Designing a minibinder for a DinB-like protein

How can a small helical protein grip a surface that mixes oily and charged groups? This site on a DinB-like domain-containing protein from Mycobacteriales sets aromatic rings and prolines among glutamates, arginines and histidines. A binder must displace water from the nonpolar parts while leaving the polar groups acceptable partners. All structures and binding outcomes here are computed predictions, not assay measurements.

Target sequence: MPLFPAAHPTERETLLEWIDDALVNARSIVHGLTADQLRARPVPSSELTLGWLILHIGQVAEGWLGRAAAAPDPLETGRSLPEAFEWAETVNRVDPGATAEEILAEYDRRCAAGLAHLRAAELDAPVPVPTEMPWFPADLAPLNGRWCAHHVLTEINRHSGHADLLREALDGRTMYDLIAEDQGIDMSYIGAWFAAHPEVPAPEW

Starting binder, 83 residues: DREDLLRRIAEARSIDELVEILLDILARRRATGEYDAELTRAIYERLGEVIEESGPDDKREAYRDFFQAVAEHDPHFAYYFLP

Structure prediction before any mutation:
């Protein structure tokens, strides 16, 4: 298993590799789950579900990288402010009739759109305040494409941490095991490395 | 009661009334586990009408203040709106 994405000489390709890697790893956290498991609340004190988290991660990538690609123009959503409030409550809600396949297909569509947006974006281009987010602090404007990409990466990783714990609460499975299984990564090279370096104590896990 | 909530939405004339109604919708959602799309659409449509007809001149600030008032009393609400 590669622990890290490949190094690249450009900032854009570095951001692309880190964001793509994070999106793929987040997907692995929900690997093999049914639609009912994606809707479940395995932590009673939290309203979070794995279905909401995965869709939210994809939406953040699609939306913020779409803003970067549209810059310096605002992203045109076509929503009034009341419609934006309704949209915010619904965009990441798992449809009661959706299959796990449909939920993950929507995630994959959002991820592909986001990565395409980042490929097209100018990192230095000024990004205006989102018009449909009146709660967004206007004194931060103008943002830029770089800011959007770093925000996306931060959001993916924060919510992946939530997803890791929700997955453990649901069925006891953990991040590295799921990533190895879902991505078909052979973990034996780590064991082979320790076998070749007997002077280094092997980890106890 | 769903019918009572729809009636209260239609009759609401202030932002403060809509904050109270939305908090009741959120509590109902938590208690039943059920999301009611029509109820959600109705309250945000009514919010828009109230702000246009009788809200303050700074409409963006009115929407922000509505969001903050709800989130202060139900912090889980903010999860839907955090980017």
């Amino acid at each position: 298993m590669p622990l890290f994405p490949a190094a690249h000489p450009t900032e854009r390709e570095t951001l692309l590799e880190w964001i793509d890697d994070a999106l793929v790893n987040a997907r692995s956290i929900v690997h093999g789950l049914t639609a009912d498991q994606l809707r479940a609340r395995p932590v009673p004190s939290s309203e979070l579900t794995l279905g909401w988290l995965i869709l939210h991660i994809g939406q953040v990538a699609e939306g913020w990288l779409g803003r970067a690609a549209a810059a310096p123009d605002p992203l045109e959503t076509g929503r009034s402010l009341p419609e934006a409030f309704e949209w915010a409550e619904t965009v990441n809600r798992v449809d009661p009739g959706a299959t796990a396949e449909e939920i993950l297909a929507e995630y994959d569509r959002r991820c592909a759109a986001g990565l395409a947006h980042l490929r097209a974006a100018e990192l230095d281009a000024p990004v205006p305040v989102p018009t449909e987010m009146p709660w967004f602090p206007a004194d931060l404007a103008p943002l830029n494409g770089r800011w959007c990409a770093h925000h996306v990466l931060t959001e993916i990783n924060r919510h992946s941490g939530h997803a890791d714990l929700l997955r453990e609460a649901l069925d006891g499975r953990t991040m590295y095991d799921l990533i190895a299984e879902d991505q078909g990564i052979d973990m034996s090279y780590i064991g082979a490395w320790f076998a070749a370096h007997p002077e280094v104590p092997a980890p106890e896990w | 009661d769903r019918e009572d909530l729809l009636r209260r939405i239609a009759e609401a004339r202030s932002i403060d009334e809509l904050v109270e109604i939305l908090l009741d919708i959120l509590a109902r959602r938590r208690a039943t586990g059920e999301y009611d799309a029509e109820l959600t659409r109705a309250i945000y449509e009514r919010l828009g009408e109230v702000i246009e007809e009788s809200g303050p001149d700074d409409k963006r600030e009115a929407y922000r203040d509505f969001f903050q008032a709800v989130a202060e009393h139900d912090p889980h609400f903010a999860y839907y709106f955090l980017p």

Each candidate is a single mutation of the binder, compared with the parent sequence, meaning the best design so far.

Would changing tyrosine 35 to valine make a stronger or a weaker candidate?

Result: Weaker, the prediction suggests, so the parent stays. From a binder loop, Tyr35 lies against the target's Thr90 and Arg93. Valine reaches only Arg93, so it is probably too short to cover this patch.

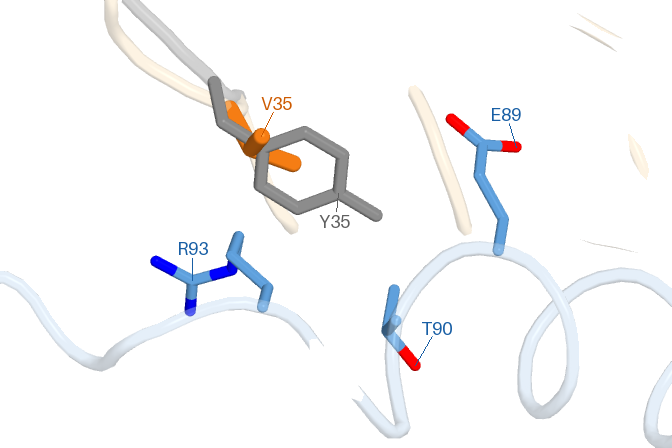
Tyrosine 35 to valine near the target's Glu89, Thr90 and Arg93, with the old side chain gray, the new one orange and target residues blue. Throughout, dashed lines are the polar contacts of just the one model drawn; a bond that most other predictions lack is treated as absent in the text.

What is the net effect on binding of changing arginine 30 to glutamate?

Result: A large predicted loss, and the mutation is dropped. Arg30, in binder helix 2, forms a salt bridge with the target's Glu47. Glutamate pairs with the target's Arg41 instead, but brings negative charge close to Glu47. That repulsion plausibly outweighs the new pairing.

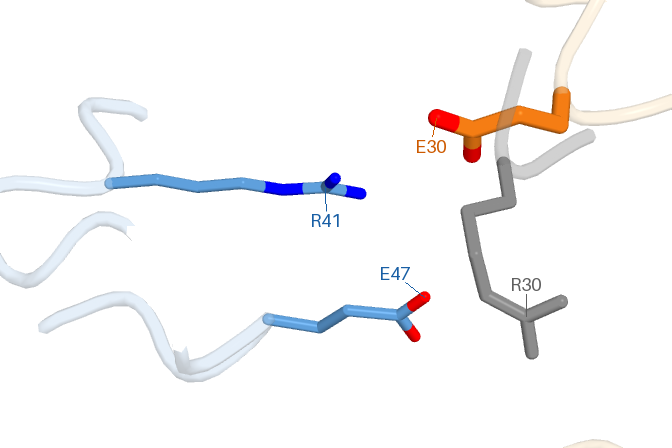
Arginine 30 to glutamate, with the target's Arg41 and Glu47.

Does changing tyrosine 63 to aspartate give a binder at least as good as the parent?

Result: No, it is predicted to fall far short. Tyr63, in binder helix 4, rests on a nonpolar patch formed by the target's Leu81, Pro82, Phe85 and Pro134. Aspartate loses Leu81 and Pro82, and likely pays heavily for holding a charge against what remains. Tyrosine stays.

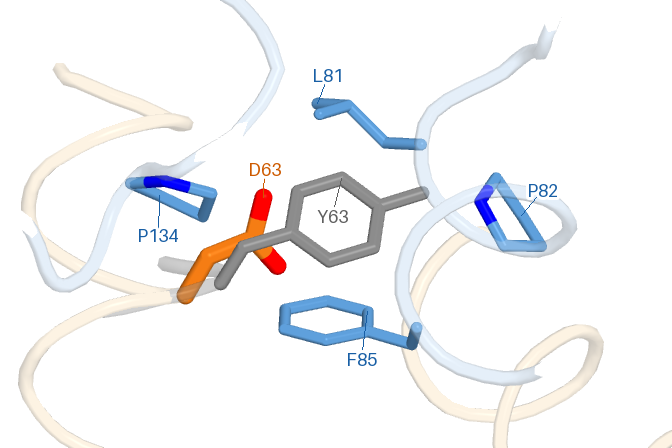
Tyrosine 63 to aspartate, with the target's Leu81, Pro82, Phe85 and Pro134.

Is the phenylalanine 77 to histidine candidate worse at binding than the parent?

Result: No, they are comparable in the prediction, and the parent is retained. Phe77, in binder helix 5, only grazes the target's Glu89. Histidine settles against it and adds a hydrogen bond, which may merely repay the cost of displacing water from both groups.

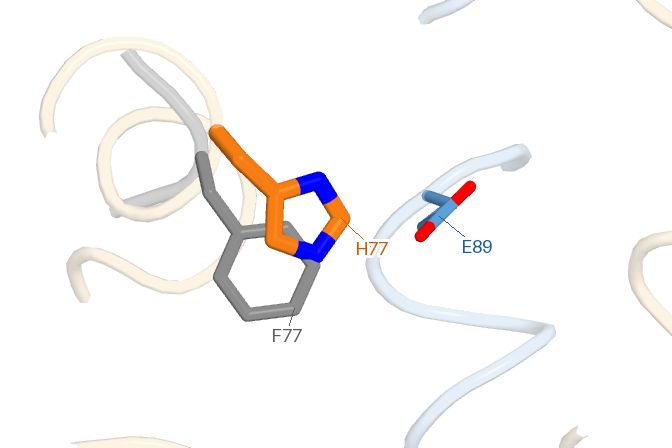
Phenylalanine 77 to histidine, with the target's Glu89.

Does changing phenylalanine 81 to lysine reduce affinity for the target?

Result: Yes, predicted affinity drops sharply, so phenylalanine stays. In binder helix 5, Phe81 nestles among the target's Phe85, Ala88, Glu89 and Trp135, and its backbone hydrogen-bonds to Trp135. Lysine retains Glu89 and bonds to the backbone of Phe85, but gives up the nonpolar packing and the Trp135 bond. A flexible, charged chain seems a poor filling for this space.

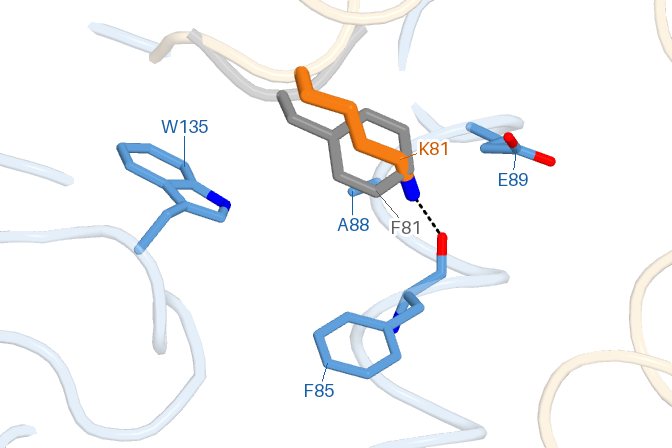
Phenylalanine 81 to lysine, with the target's Phe85, Ala88, Glu89 and Trp135.

When leucine 22 is changed to glutamine, is binding tightened or loosened?

Result: Tightened, by the look of the prediction, and this candidate becomes the parent sequence. Leu22, in binder helix 2, has no consistent contact with the target, and glutamine just brushes the target's Glu89. An amide may suit that acidic neighbor, but so faint a contact does not explain the gain.

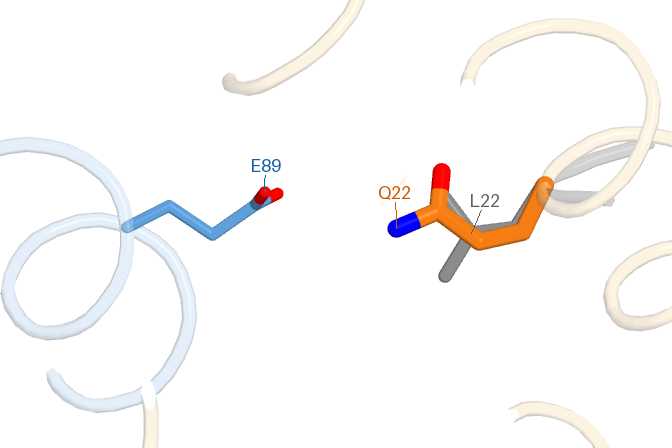
Leucine 22 to glutamine, with the target's Glu89.

Would changing tyrosine 44 to arginine strengthen or weaken binding?

Result: It is predicted to weaken it greatly, and is discarded. Tyr44, in binder helix 3, spans the target's Pro82, Phe85, Glu86 and Glu89 and hydrogen-bonds to Glu89. With arginine, the binder cannot be placed reliably, so the new contacts are unknown. Positive charge apparently cannot replace a ring with a hydroxyl here, despite the nearby acids.

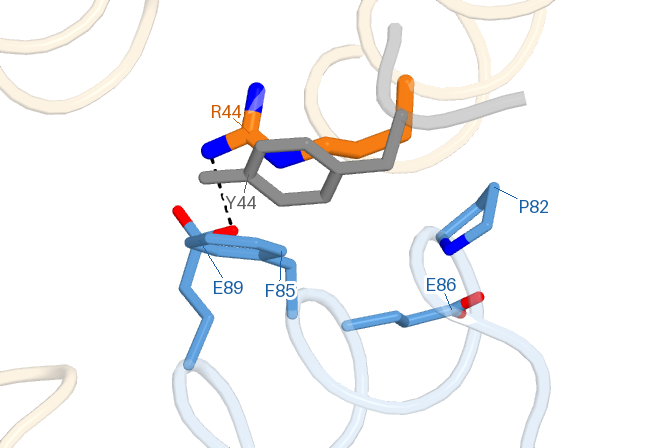
Tyrosine 44 to arginine, with the target's Pro82, Phe85, Glu86 and Glu89.

What does changing proline 83 to glycine do to binding overall?

Result: It brings a predicted net gain and joins Gln22 in the parent sequence. At the binder's C-terminus, Pro83 leans on the target's Trp64 and Phe136, with a backbone hydrogen bond to His151. Glycine sheds the packing, but its backbone bonds to both His151 and Trp64. The binder's Tyr79 also gains contact with the target's His159. Removing the rigid ring may free the tail to settle more favorably.

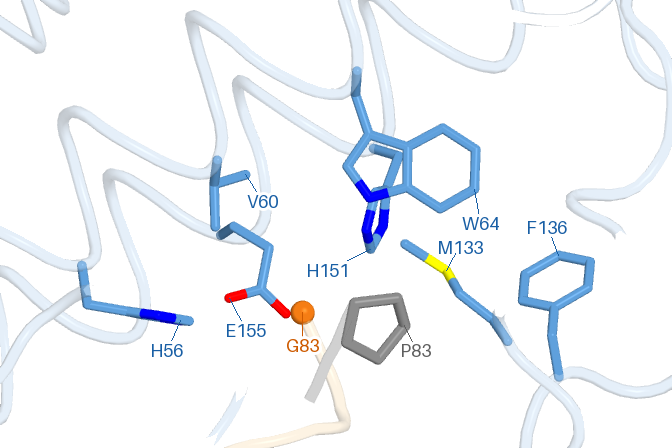
Proline 83 to glycine, with target residues including Trp64, Phe136 and His151.

Does the tyrosine 63 to arginine candidate at least match the parent?

Result: No, its predicted binding falls short, and tyrosine again stays. Of the target patch under this helix 4 position, arginine keeps Leu81 but loses Pro82, Phe85 and Pro134. Together with the aspartate result, this suggests that the patch prefers a broad ring to a charge of either sign.

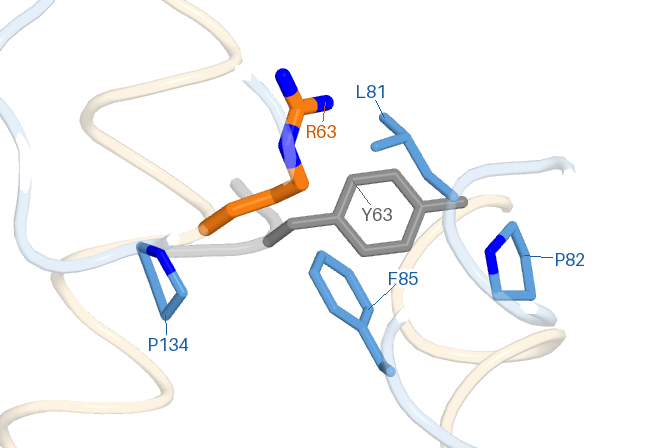
Tyrosine 63 to arginine, with the target's Leu81, Pro82, Phe85 and Pro134.

Does changing arginine 30 to lysine make binding worse?

Result: No, the two are predicted to be comparable, so the parent stands. Lysine still touches the target's Glu47 but lacks arginine's salt bridge, while the binder's Gln22 gains a hydrogen bond to the target's Glu89. The glutamate candidate's large loss therefore probably owes more to charge reversal than to the missing bridge.

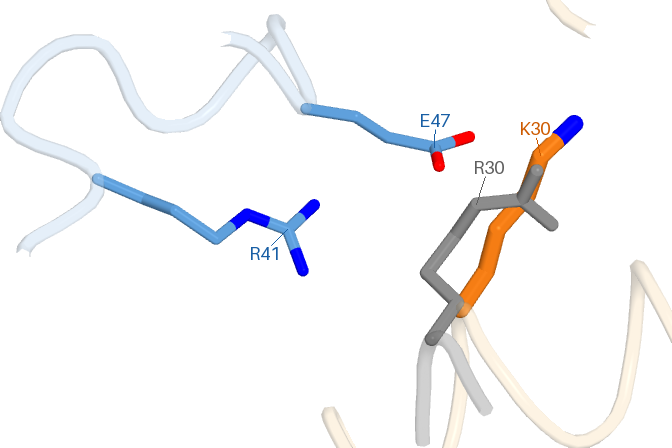
Arginine 30 to lysine, with the target's Arg41 and Glu47.

Does changing arginine 29 to methionine lower affinity?

Result: No, predicted affinity is essentially unchanged, as is the parent. Arg29, in binder helix 2, forms a salt bridge with the target's Glu89, whereas methionine only skims the target's Glu89 and Arg93. The bridge may be worth little because water and the nearby positive charge of Arg93 offset it.

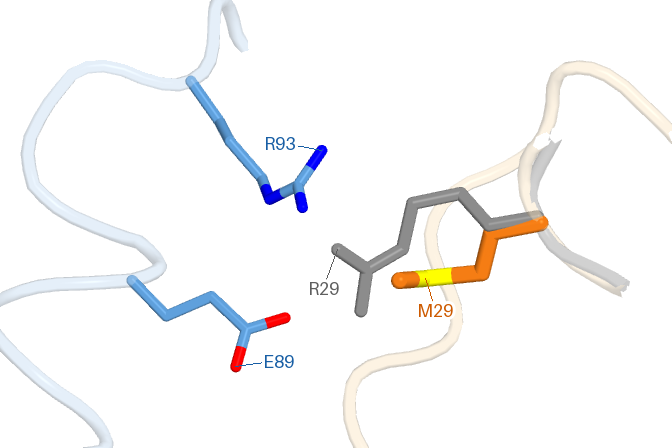
Arginine 29 to methionine, with the target's Glu89 and Arg93.

Is binding tightened or loosened by changing phenylalanine 81 to leucine?

Result: Loosened, according to the prediction, so phenylalanine remains. Leucine preserves the contacts with the target's Phe85, Ala88 and Trp135, including the backbone hydrogen bond, though the binder's Tyr79 loses the target's His159. Nonpolar character may explain why it costs less than lysine, while a larger, flat ring presumably fits better still.

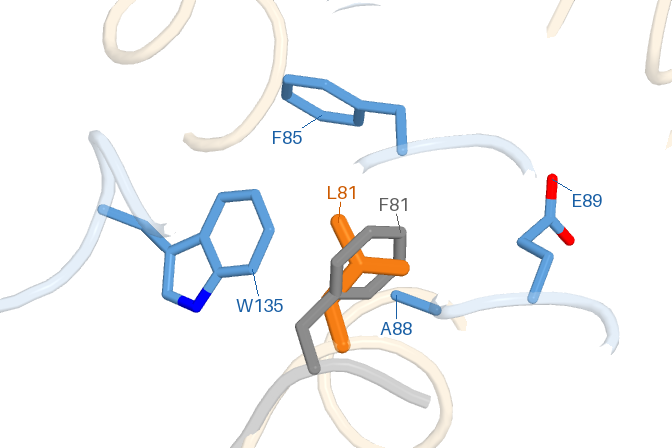
Phenylalanine 81 to leucine, with the target's Phe85, Ala88, Glu89 and Trp135.

Would changing arginine 41 to tyrosine give a stronger or a weaker binder?

Result: Weaker in the prediction, and it is set aside. The binder's Arg41, in helix 3, lies along the target's Glu86 and forms a salt bridge with it. Tyrosine keeps the contact without the charge pairing, which suggests that this bridge does contribute.

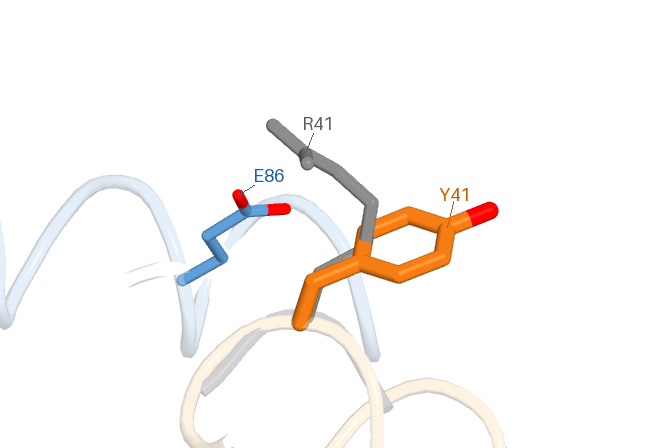
Arginine 41 to tyrosine, with the target's Glu86.

What is the net effect of changing tyrosine 80 to phenylalanine?

Result: No net effect on predicted binding, so the parent is kept. Either ring, in binder helix 5, sits against the target's Trp52 and Glu89. The hydroxyl appears dispensable.

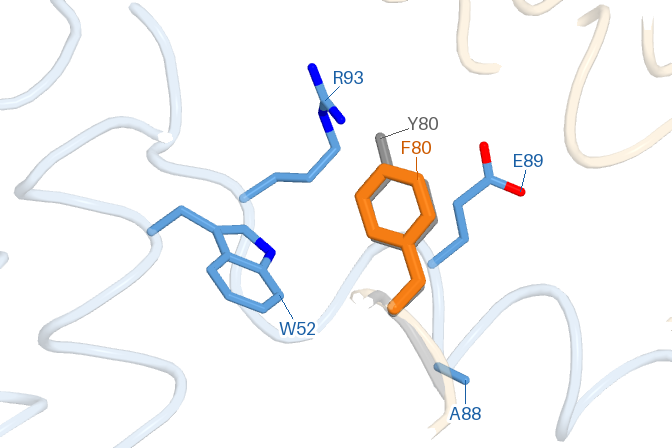
Tyrosine 80 to phenylalanine, with the target's Trp52, Ala88, Glu89 and Arg93.

Does changing histidine 76 to glutamine yield a binder at least equal to the parent?

Result: Yes, it is predicted to surpass it, and becomes the parent sequence. His76, in binder helix 5, rests against the target's Glu47. Glutamine keeps that contact and adds hydrogen bonds to the backbone of the target's Ser45 and Glu47. Its flexible amide probably reaches this loop more readily than histidine's ring.

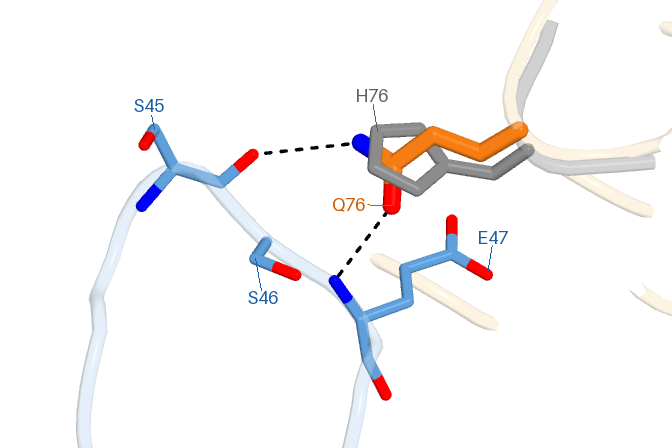
Histidine 76 to glutamine, with the target's Ser45, Ser46 and Glu47.

The best design overall carries leucine 22 to glutamine, proline 83 to glycine and histidine 76 to glutamine. It is predicted to bind far better than the starting binder, with a confidently modelled interface.

Final sequence: DREDLLRRIAEARSIDELVEIQLDILARRRATGEYDAELTRAIYERLGEVIEESGPDDKREAYRDFFQAVAEHDPQFAYYFLG

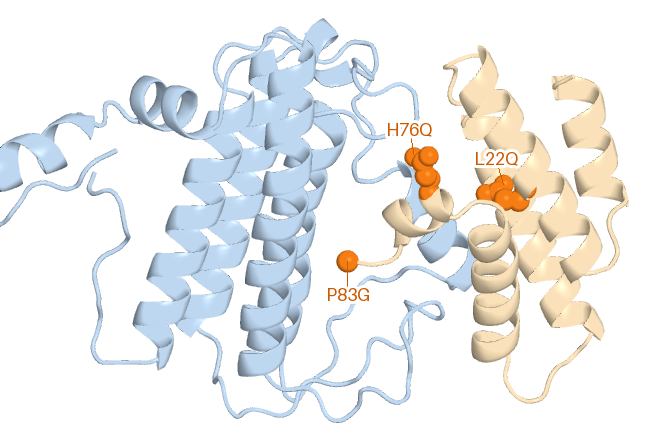
The final complex, with the target pale blue, the binder pale orange and the mutated side chains as orange spheres.

What does this target want from a binder? The predictions favor aromatic residues at binder positions 44, 63 and 81, surrounding the target's Phe85 and reaching Glu89, Pro134 and Trp135. Around that core they favor tyrosine over valine at 35, and arginine at 41 opposite the target's Glu86. They also favor glutamine at 76 to bond to the target's loop backbone, glycine at 83 to present its own backbone to the target's Trp64 and His151, and, less explicably, glutamine at 22.

Binder positions 29, 77 and 80 tolerate the replacements tried, and 30 accepts arginine or lysine. The predictions argue against trading the core rings for charged or smaller side chains, and against placing an acid opposite the target's Glu47.